Side-chain replacements in a nanobody against an S4 domain protein

An asparagine on a short loop between two strands is the most distinctive residue of this site, a polar side chain flanked by alanine and leucine. It belongs to the target, an RNA-binding S4 domain protein from the Terrabacteria group, and the sequence here may cover only one domain of it.

Target sequence: MSQNLDNSSNRSFIKLDQFLKWQGLVQTGGEAKLRIKAGEILVNGEVETRRGRKLVSGDIVTVANLAYKVELN

Starting nanobody (VHH) sequence: EVQLVESGGGLVQPGRSLTLSCAASGFTVSTYLMGWYRQAPGKQRELVAAITAGQAVAADSVKGRFTISRDNAKNSIYLQMNSLRPEDTALYYCARMTARRGGVDIVWGQGTQVTVSS

This is the structural model for those sequences.
């Protein structure tokens, strides 16, 4: 359990690019940035182009044909 | 051609249930990310629930009350809406969402009105 994620067990948000990496949906931050900037990611059903978008628990992220609900302890 | 046709909307009393249906043609629903959106008067359209081949999710505003499902034999998706409240009043849209190089394509249905009022 990484120190950044474990120590933020009460964290209020995660950035979109970090979320994609954390879920294993991209391998690098550069890949996350490219896909986000290209408009390939939806947050709560709307296109998000900012890699630093703050996601809170309950947000729904869609990428490719998958939808993920953000759950921050 | 690709079409999404919603049905099942209507006027219902608070606390009651309603099932929305979305019949798809021109593609196979099981291979796409499908969803239900709603737009209440004076508000922006919001995602309510989404379903893929392996999982379904629902927005926190309807968690525990609304369930999205799929029937592959009928090439359709559904929204089971329980414990309806006046704030659920909205035009409900079925949507197909497809990631492409450089964007996401969304195909919309015409919408079906749900009105929750005593």
């Amino acid at each position: 359990m990484s120190q950044n994620l474990d120590n933020s067990s009460n964290r209020s948000f995660i950035k979109l690019d970090q979320f994609l990496k954390w879920q294993g949906l991209v391998q690098t931050g550069g890949e996350a940035k490219l896909r986000i900037k290209a408009g390939e990611i939806l947050v709560n059903g709307e296109v998000e182009t900012r890699r630093g978008r703050k996601l809170v628990s309950g947000d729904i992220v869609t990428v490719a044909n998958l939808a993920y609900k953000v759950e921050l302890n | 051609e690709v079409q999404l046709v919603e049905s099942g909307g209507g006027l219902v009393q608070p606390g009651r249930s309603l099932t929305l249906s979305c019949a798809a043609s021109g593609f196979t629903v099981s291979t796409y990310l499908m969803g239900w959106y709603r737009q209440a008067p004076g508000k922006q359209r919001e995602l309510v629930a989404a379903i893929t081949a392996g999982q379904a999710v629902a927005a926190d505003s309807v968690k525990g009350r609304f369930t999205i499902s799929r029937d592959n034999a009928k090439n359709s998706i559904y929204l089971q809406m329980n414990s309806l409240r006046p704030e659920d009043t909205a035009l409900y849209y079925c949507a197909r969402m497809t990631a492409r190089r450089g964007g996401v394509d969304i195909v919309w249905g015409q919408g079906t009105q749900v009105t929750v009022s005593s």

All structures and binding outcomes below were computed, and none was measured. Numbering runs sequentially along each chain and follows no antibody scheme.

In the starting model, that asparagine, Asn65, lay with target Thr62 against the binder's CDR1 residue Leu33. The binder's CDR2 met target Ile60, Leu66, Ala67 and Lys69, while CDR3 reached target Ala38, Glu40, Leu42 and Ala64. Framework residues Tyr37 and Leu47 covered target Gly45. A script chose the replacements, and each variant was ranked against the parent sequence, meaning the best design up to that step.

The first step put lysine in place of the binder's Thr52, and recognition of the target was predicted to improve. Both side chains rested against target Leu66 from this CDR2 position, while binder Ala99 lost its contact with target Ala64. These contacts did not explain the gain. Lys52 was carried forward into the parent sequence.

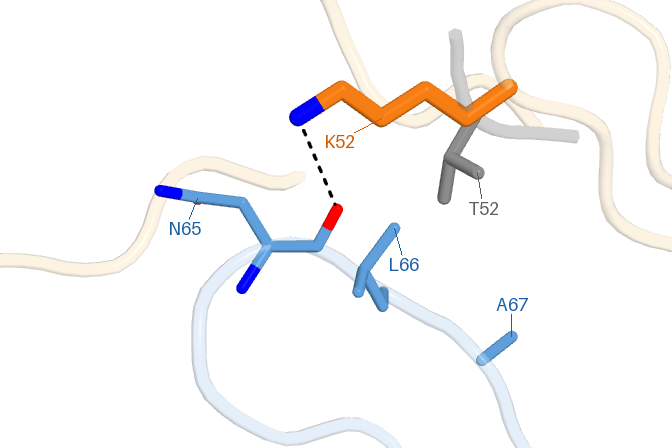
Lysine in place of Thr52 near target Asn65, Leu66 and Ala67, with the old side chain gray, the new one orange and the target's residues blue. These views use one predicted model apiece and draw its polar contacts as dashes; the text counts only contacts that most of the models share.

The model suggested that asparagine in place of Arg100, in CDR3, left affinity about where it was. Either residue only grazed target Glu40, which may be why losing the positive charge mattered little. Backbone hydrogen bonds were gained from binder Gly103 and Val104 to target Ala38 and Gly39 respectively, without evident benefit, and the parent sequence stayed as it was.

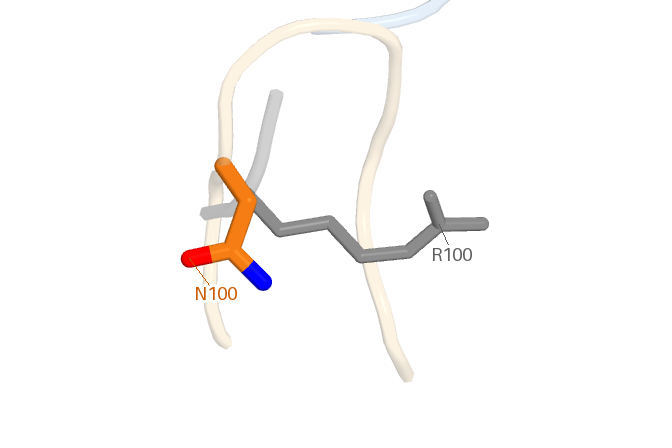
Asparagine in place of Arg100, with no target residue close enough to be drawn.

Isoleucine in place of Met97 in CDR3: a better binder, by prediction. Methionine had lain against target Leu42, whereas isoleucine made only light contact with Leu42, Thr62 and Asn65. The stiffer, branched side chain may have steadied the base of the loop, though the contacts alone gave no clear reason. Ile97 joined Lys52 in the parent sequence.

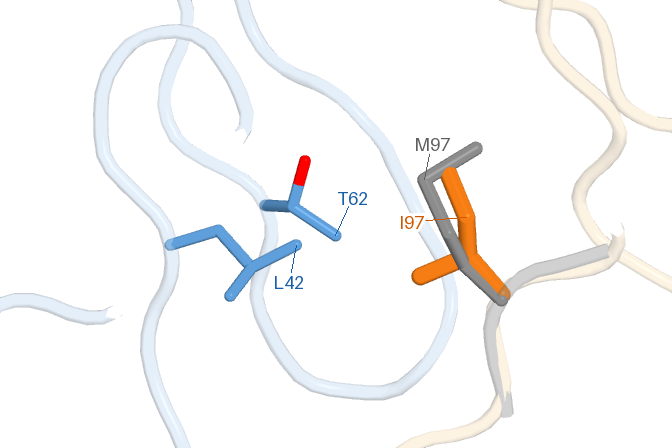
Isoleucine in place of Met97, with target Leu42 and Thr62.

With arginine in place of Gly102 in CDR3, recognition was expected to deteriorate. The glycine backbone had made a hydrogen bond to target Glu40. Arginine lost that bond and merely brushed Ala38 and Glu40, so putting a positive charge near the glutamate yielded no salt bridge. Glycine was kept.

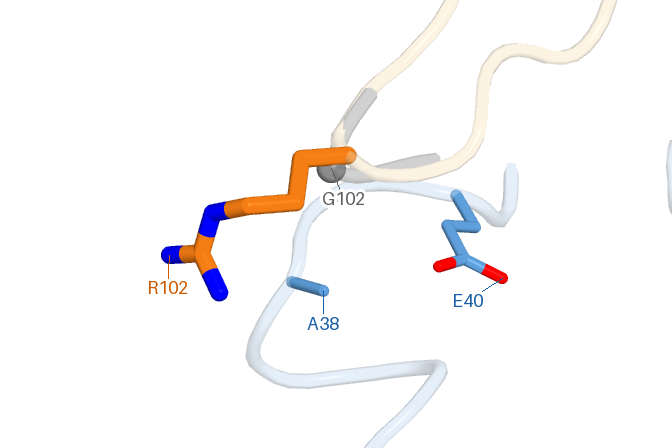
Arginine in place of Gly102, with target Ala38 and Glu40.

The calculation indicated that glutamine in place of the binder's Leu33 left affinity far lower than before. In the parent sequence, this leucine now sat against target Asn65, Leu66 and Ala67. The variant could not be placed reliably on the target, so its contacts were unknown. A polar amide was probably a poor substitute for a nonpolar packing surface, and leucine stayed.

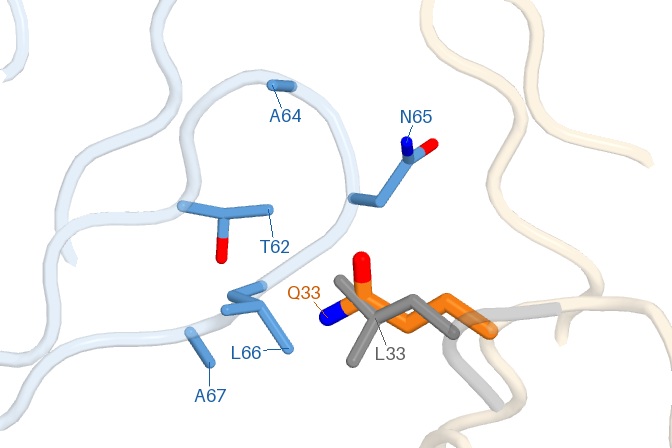
Glutamine in place of Leu33, with target Thr62, Ala64, Asn65, Leu66 and Ala67.

Leucine in place of Gly103 in CDR3: a worse binder in the model. Glycine had skimmed target Ala38, Gly39 and Glu40, where a helix gives way to a loop, but leucine found no lasting partner. Binder Val104 also came off target Leu42. New contacts from binder Asp60 to target Gly58, and from binder Ala99 to target Leu42 and the Ala64 backbone, apparently did not compensate. The replacement was dropped.

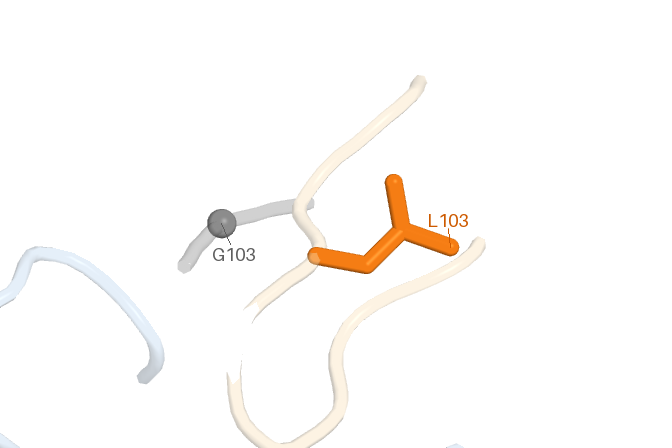
Leucine in place of Gly103, with the old binder laid onto the new pose and no target residue near enough to be drawn.

When serine stood in place of the binder's Gly103, computed recognition deteriorated. Serine kept the same faint contacts with target Ala38, Gly39 and Glu40, so these did not account for the loss. The loop may have needed a backbone shape that glycine adopts more easily. Glycine remained.

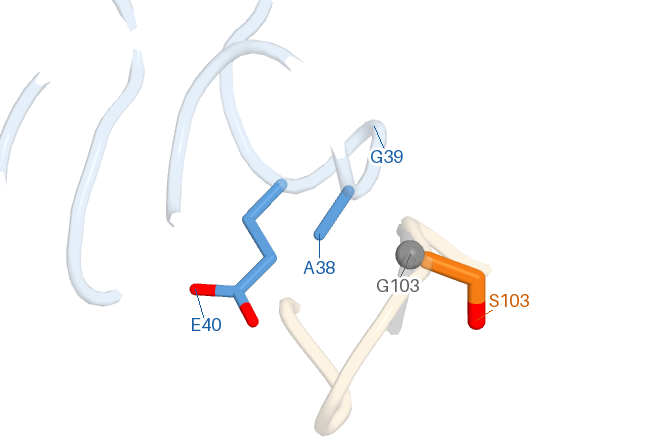
Serine in place of Gly103, with target Ala38, Gly39 and Glu40.

The model suggested that asparagine in place of the binder's Leu33 left affinity much lower. Leucine's fit against target Asn65, Leu66 and Ala67 gave way to a complex too uncertain to interpret. Asparagine is close to leucine in shape, which pointed to polarity as the likely problem. The parent sequence was unchanged.

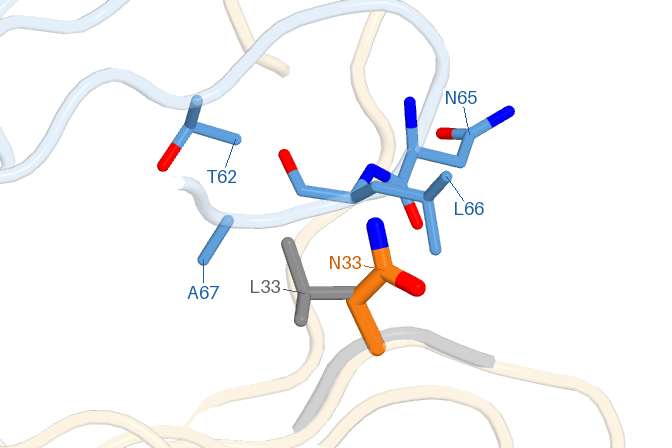
Asparagine in place of Leu33, laid onto the earlier design's pose, with target Thr62, Asn65, Leu66 and Ala67.

Lysine in place of the binder's Leu33: a far worse binder, as predicted. No dependable arrangement of the two proteins emerged. Lysine has a long hydrocarbon stem, but its charged tip presumably suited the uncharged target stretch from Asn65 to Ala67 much less well than leucine had. It was not adopted.

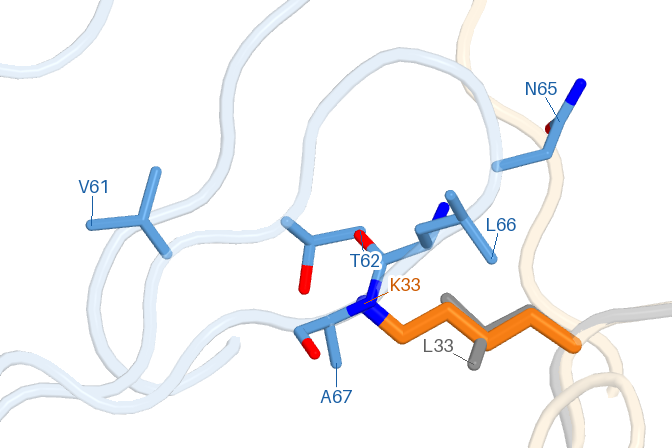
Lysine in place of Leu33, laid onto the earlier design's pose, with target Val61, Thr62, Asn65, Leu66 and Ala67.

With threonine in place of Ala99 in CDR3, recognition was predicted to improve greatly. Alanine had hydrogen-bonded to target Asn65 through its backbone alone. Threonine kept that bond and added side-chain hydrogen bonds to the backbone of Ala64 and Asn65 and to the Asn65 side chain. A hydroxyl can both donate and accept, which probably suited the exposed polar groups of this loop. Thr99 entered the parent sequence alongside Lys52 and Ile97.

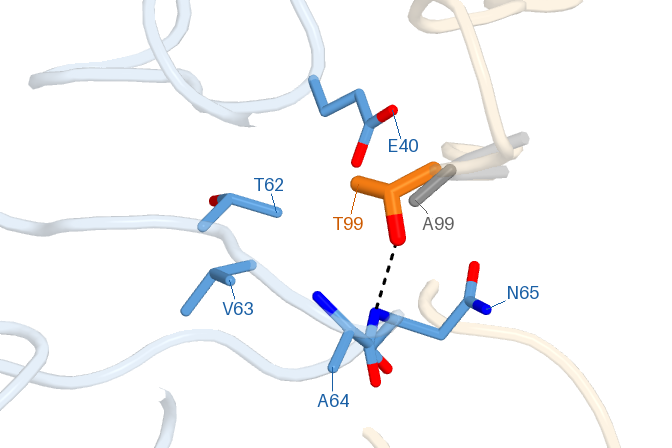
Threonine in place of Ala99, with target Glu40, Thr62, Val63, Ala64 and Asn65.

According to the model, valine in place of the binder's Thr99 left affinity far lower than before. Valine kept the backbone bond to target Asn65 and leaned against Glu40 and Asn65, while binder Leu47 gained contact with target Asn44, but the side-chain hydrogen bonds were gone. Since valine is essentially threonine with a methyl for its hydroxyl, this step strongly suggested that the hydroxyl supplied the benefit. Threonine was retained.

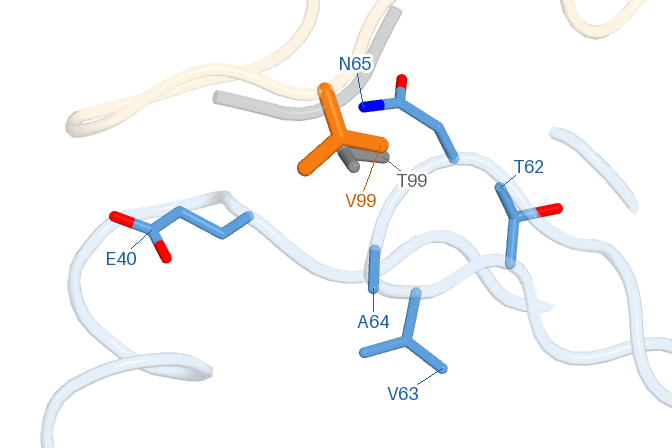
Valine in place of Thr99, with target Glu40, Thr62, Val63, Ala64 and Asn65.

Asparagine in place of the binder's Gly103: a weaker predicted binder. The glancing contacts with target Ala38, Gly39 and Glu40 persisted and offered no explanation. Asparagine often substitutes for glycine in turns, so its poorer showing hinted that small size or flexibility mattered as well as backbone shape. It was set aside.

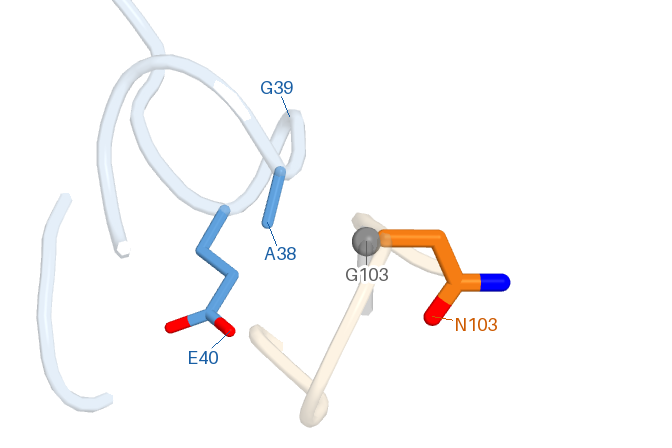
Asparagine in place of Gly103, with target Ala38, Gly39 and Glu40.

Once glutamine was put in place of Ile106 in CDR3, modelled recognition deteriorated. Isoleucine had just reached target Leu42, and glutamine lightly met both Leu42 and Gly45, while binder Thr99 gained contact with target Val63. A nonpolar neighbour may have suited Leu42 better, although such slight contacts were thin evidence. Isoleucine stayed.

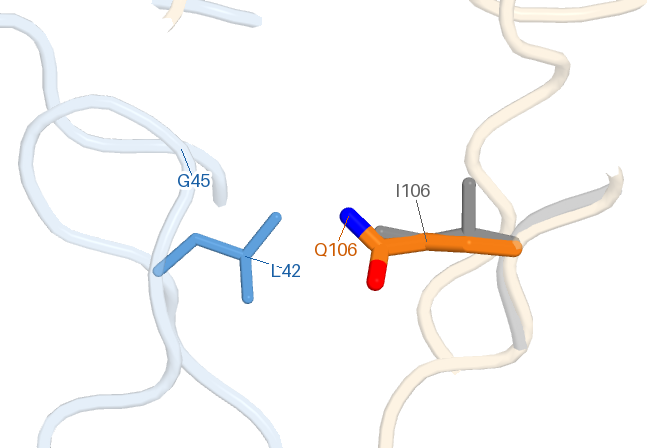
Glutamine in place of Ile106, with target Leu42 and Gly45.

The model suggested that asparagine in place of the binder's Gly102 lowered affinity. Here the backbone hydrogen bond to target Glu40 survived, so losing it could not be the common reason why arginine and asparagine both fell behind. A need for glycine's compactness or freedom would fit both results. The parent sequence kept Gly102.

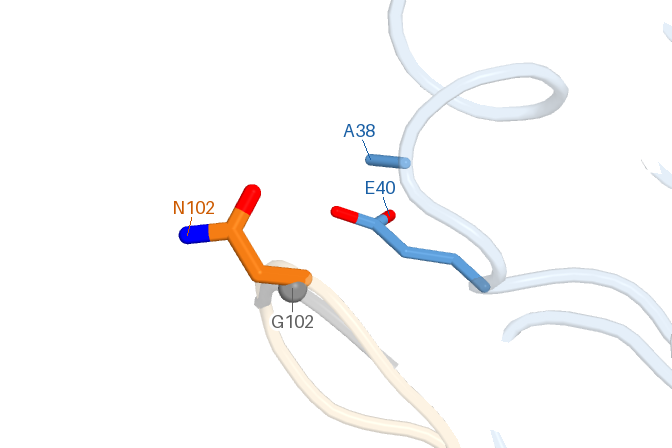
Asparagine in place of Gly102, with target Ala38 and Glu40.

Serine in place of Lys52 in CDR2: a worse binder, by computation. In the current parent sequence, lysine lay along target Leu66 and also hydrogen-bonded to the backbone of Asn65, whereas serine scarcely reached either. Binder Leu33 traded target Ala67 for Thr62, and binder Leu47 picked up target Asn44. With threonine and serine both ranked below lysine, reach seemed to matter, and lysine was kept.

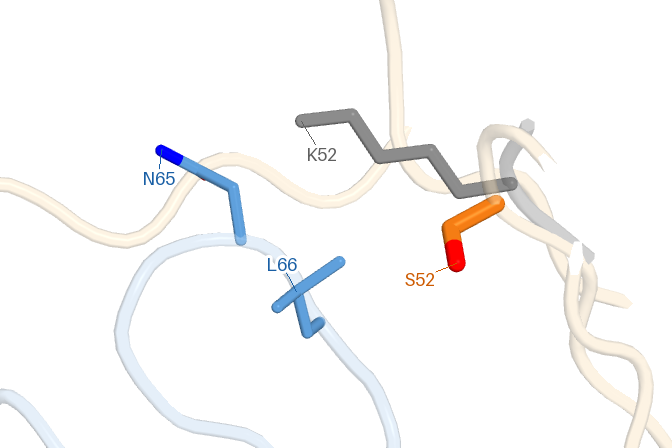
Serine in place of Lys52, with target Asn65 and Leu66.

With tyrosine in place of Ala59 in CDR2, recognition was expected to deteriorate sharply. Alanine had made marginal contact with target Ile60 and Lys69. Tyrosine pressed against target Leu42, Gly45 and Thr62 and hydrogen-bonded to Thr62, but the binder shifted and its Lys52 lost the bond to the target's Asn65 backbone. The large ring seemed to win its contacts at the expense of the overall fit, and alanine remained.

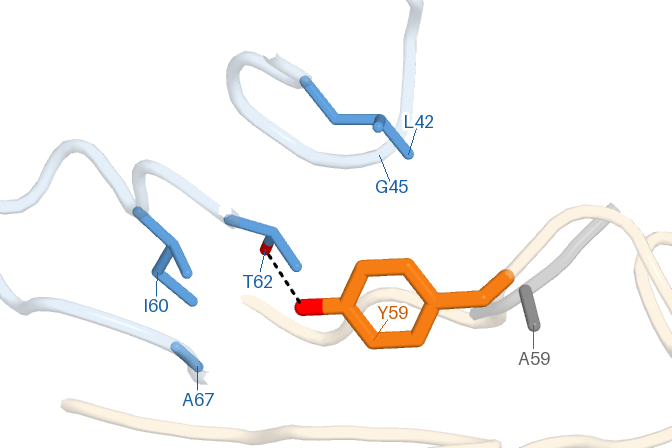
Tyrosine in place of Ala59, with the old binder laid onto the new pose, beside target Leu42, Gly45, Ile60, Thr62 and Ala67.

The calculation indicated that tyrosine in place of the binder's Thr99 left affinity far lower. No trustworthy pose was found to compare with threonine's hydrogen bonds to target Ala64 and Asn65. Tyrosine also has a hydroxyl, but at the end of a bulky ring, probably too far out to serve the same partners. Thr99 stayed.

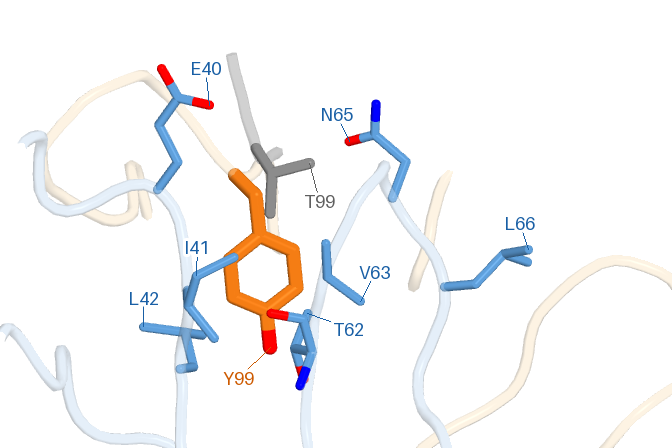
Tyrosine in place of Thr99, laid onto the earlier design's pose, with target residues including Glu40, Leu42, Thr62 and Asn65.

Histidine in place of the binder's Gly103: a worse binder in the prediction. Like glycine, it only skirted target Ala38, Gly39 and Glu40, while binder Thr99 gained packing against target Val63 and Asn65. The contacts left the decline unexplained, though it agreed with a loop that preferred glycine. Histidine was not carried forward.

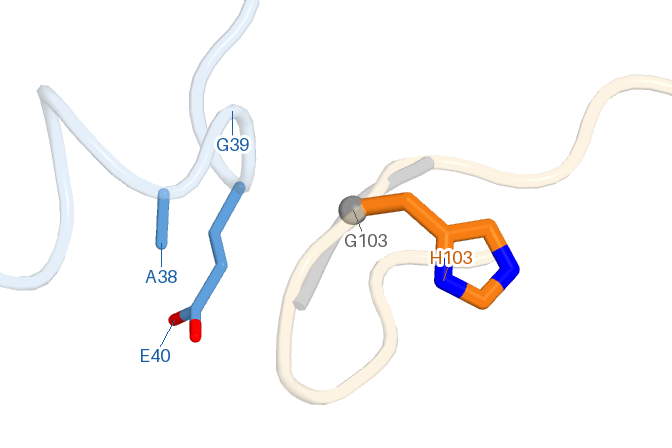
Histidine in place of Gly103, with target Ala38, Gly39 and Glu40.

When valine stood in place of the binder's Leu33, predicted recognition deteriorated. Valine still met target Asn65 and Leu66 but no longer reached Ala67. Elsewhere, binder Leu47, Thr99 and Val104 gained contacts with target Asn44, Thr62 and Val47 respectively. The loss was milder than with the polar or charged replacements, suggesting that nonpolar character preserved the pose and leucine's extra length completed the fit. Leucine was retained.

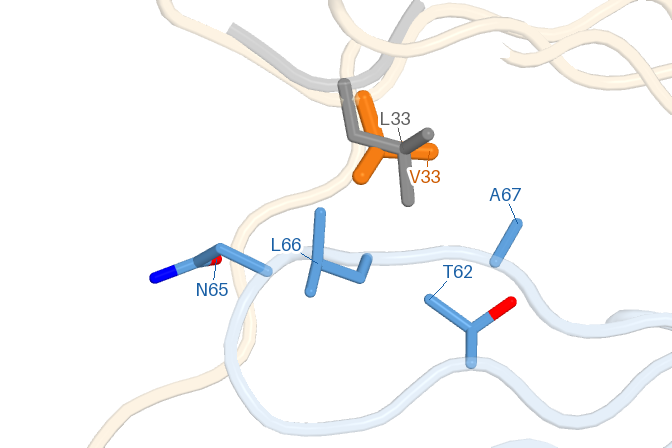
Valine in place of Leu33, with target Thr62, Asn65, Leu66 and Ala67.

The best design of the series carried lysine in place of Thr52, isoleucine in place of Met97 and threonine in place of Ala99. It ranked far above the start in predicted binding, and its interface was modelled with confidence.

Final sequence: EVQLVESGGGLVQPGRSLTLSCAASGFTVSTYLMGWYRQAPGKQRELVAAIKAGQAVAADSVKGRFTISRDNAKNSIYLQMNSLRPEDTALYYCARITTRRGGVDIVWGQGTQVTVSS

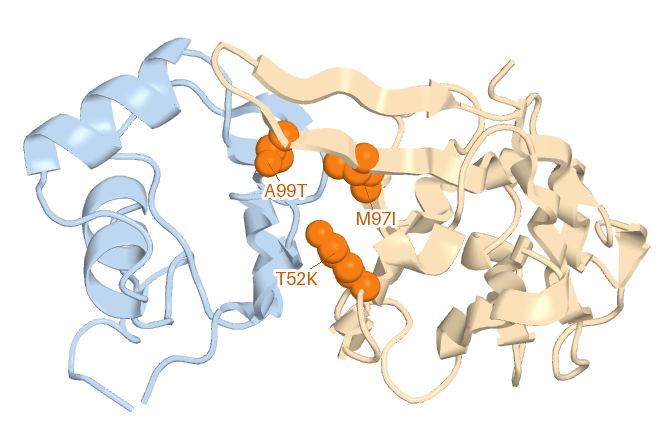
The whole final complex, with the target pale blue, the binder pale orange and the side chains that differ from the start shown as orange spheres.

Above all, the predictions favored a close match to the target stretch from Ala64 to Ala67. At binder position 99 that meant threonine, with a hydroxyl held near the backbone to bond with target Ala64 and Asn65. At position 33 it meant leucine, nonpolar and long enough to span target Asn65 to Ala67, and at position 52 it meant lysine, able to lie along target Leu66 and reach the Asn65 backbone. In CDR3 they also favored isoleucine at 97 and 106 and glycine at 102 and 103, while position 100 accepted arginine or asparagine.

The rest of the modelled interface was never varied, so its preferences remained untested. Binder Tyr37, Leu47 and Val57 covered the patch formed by target Gly45 and Ile60, and binder Val104 rested on target Glu40 and Leu42. Target Lys69 took a hydrogen bond with the binder's Ala58 backbone and a salt bridge with Asp60, with the like charge of binder Lys63 nearby.

The predictions weighed most heavily against polar or charged side chains at 33, a missing hydroxyl or a bulky ring at 99, and a large aromatic residue at 59. They also disfavored a short side chain at 52, glutamine at 106 and every side chain tried in place of Gly102 or Gly103.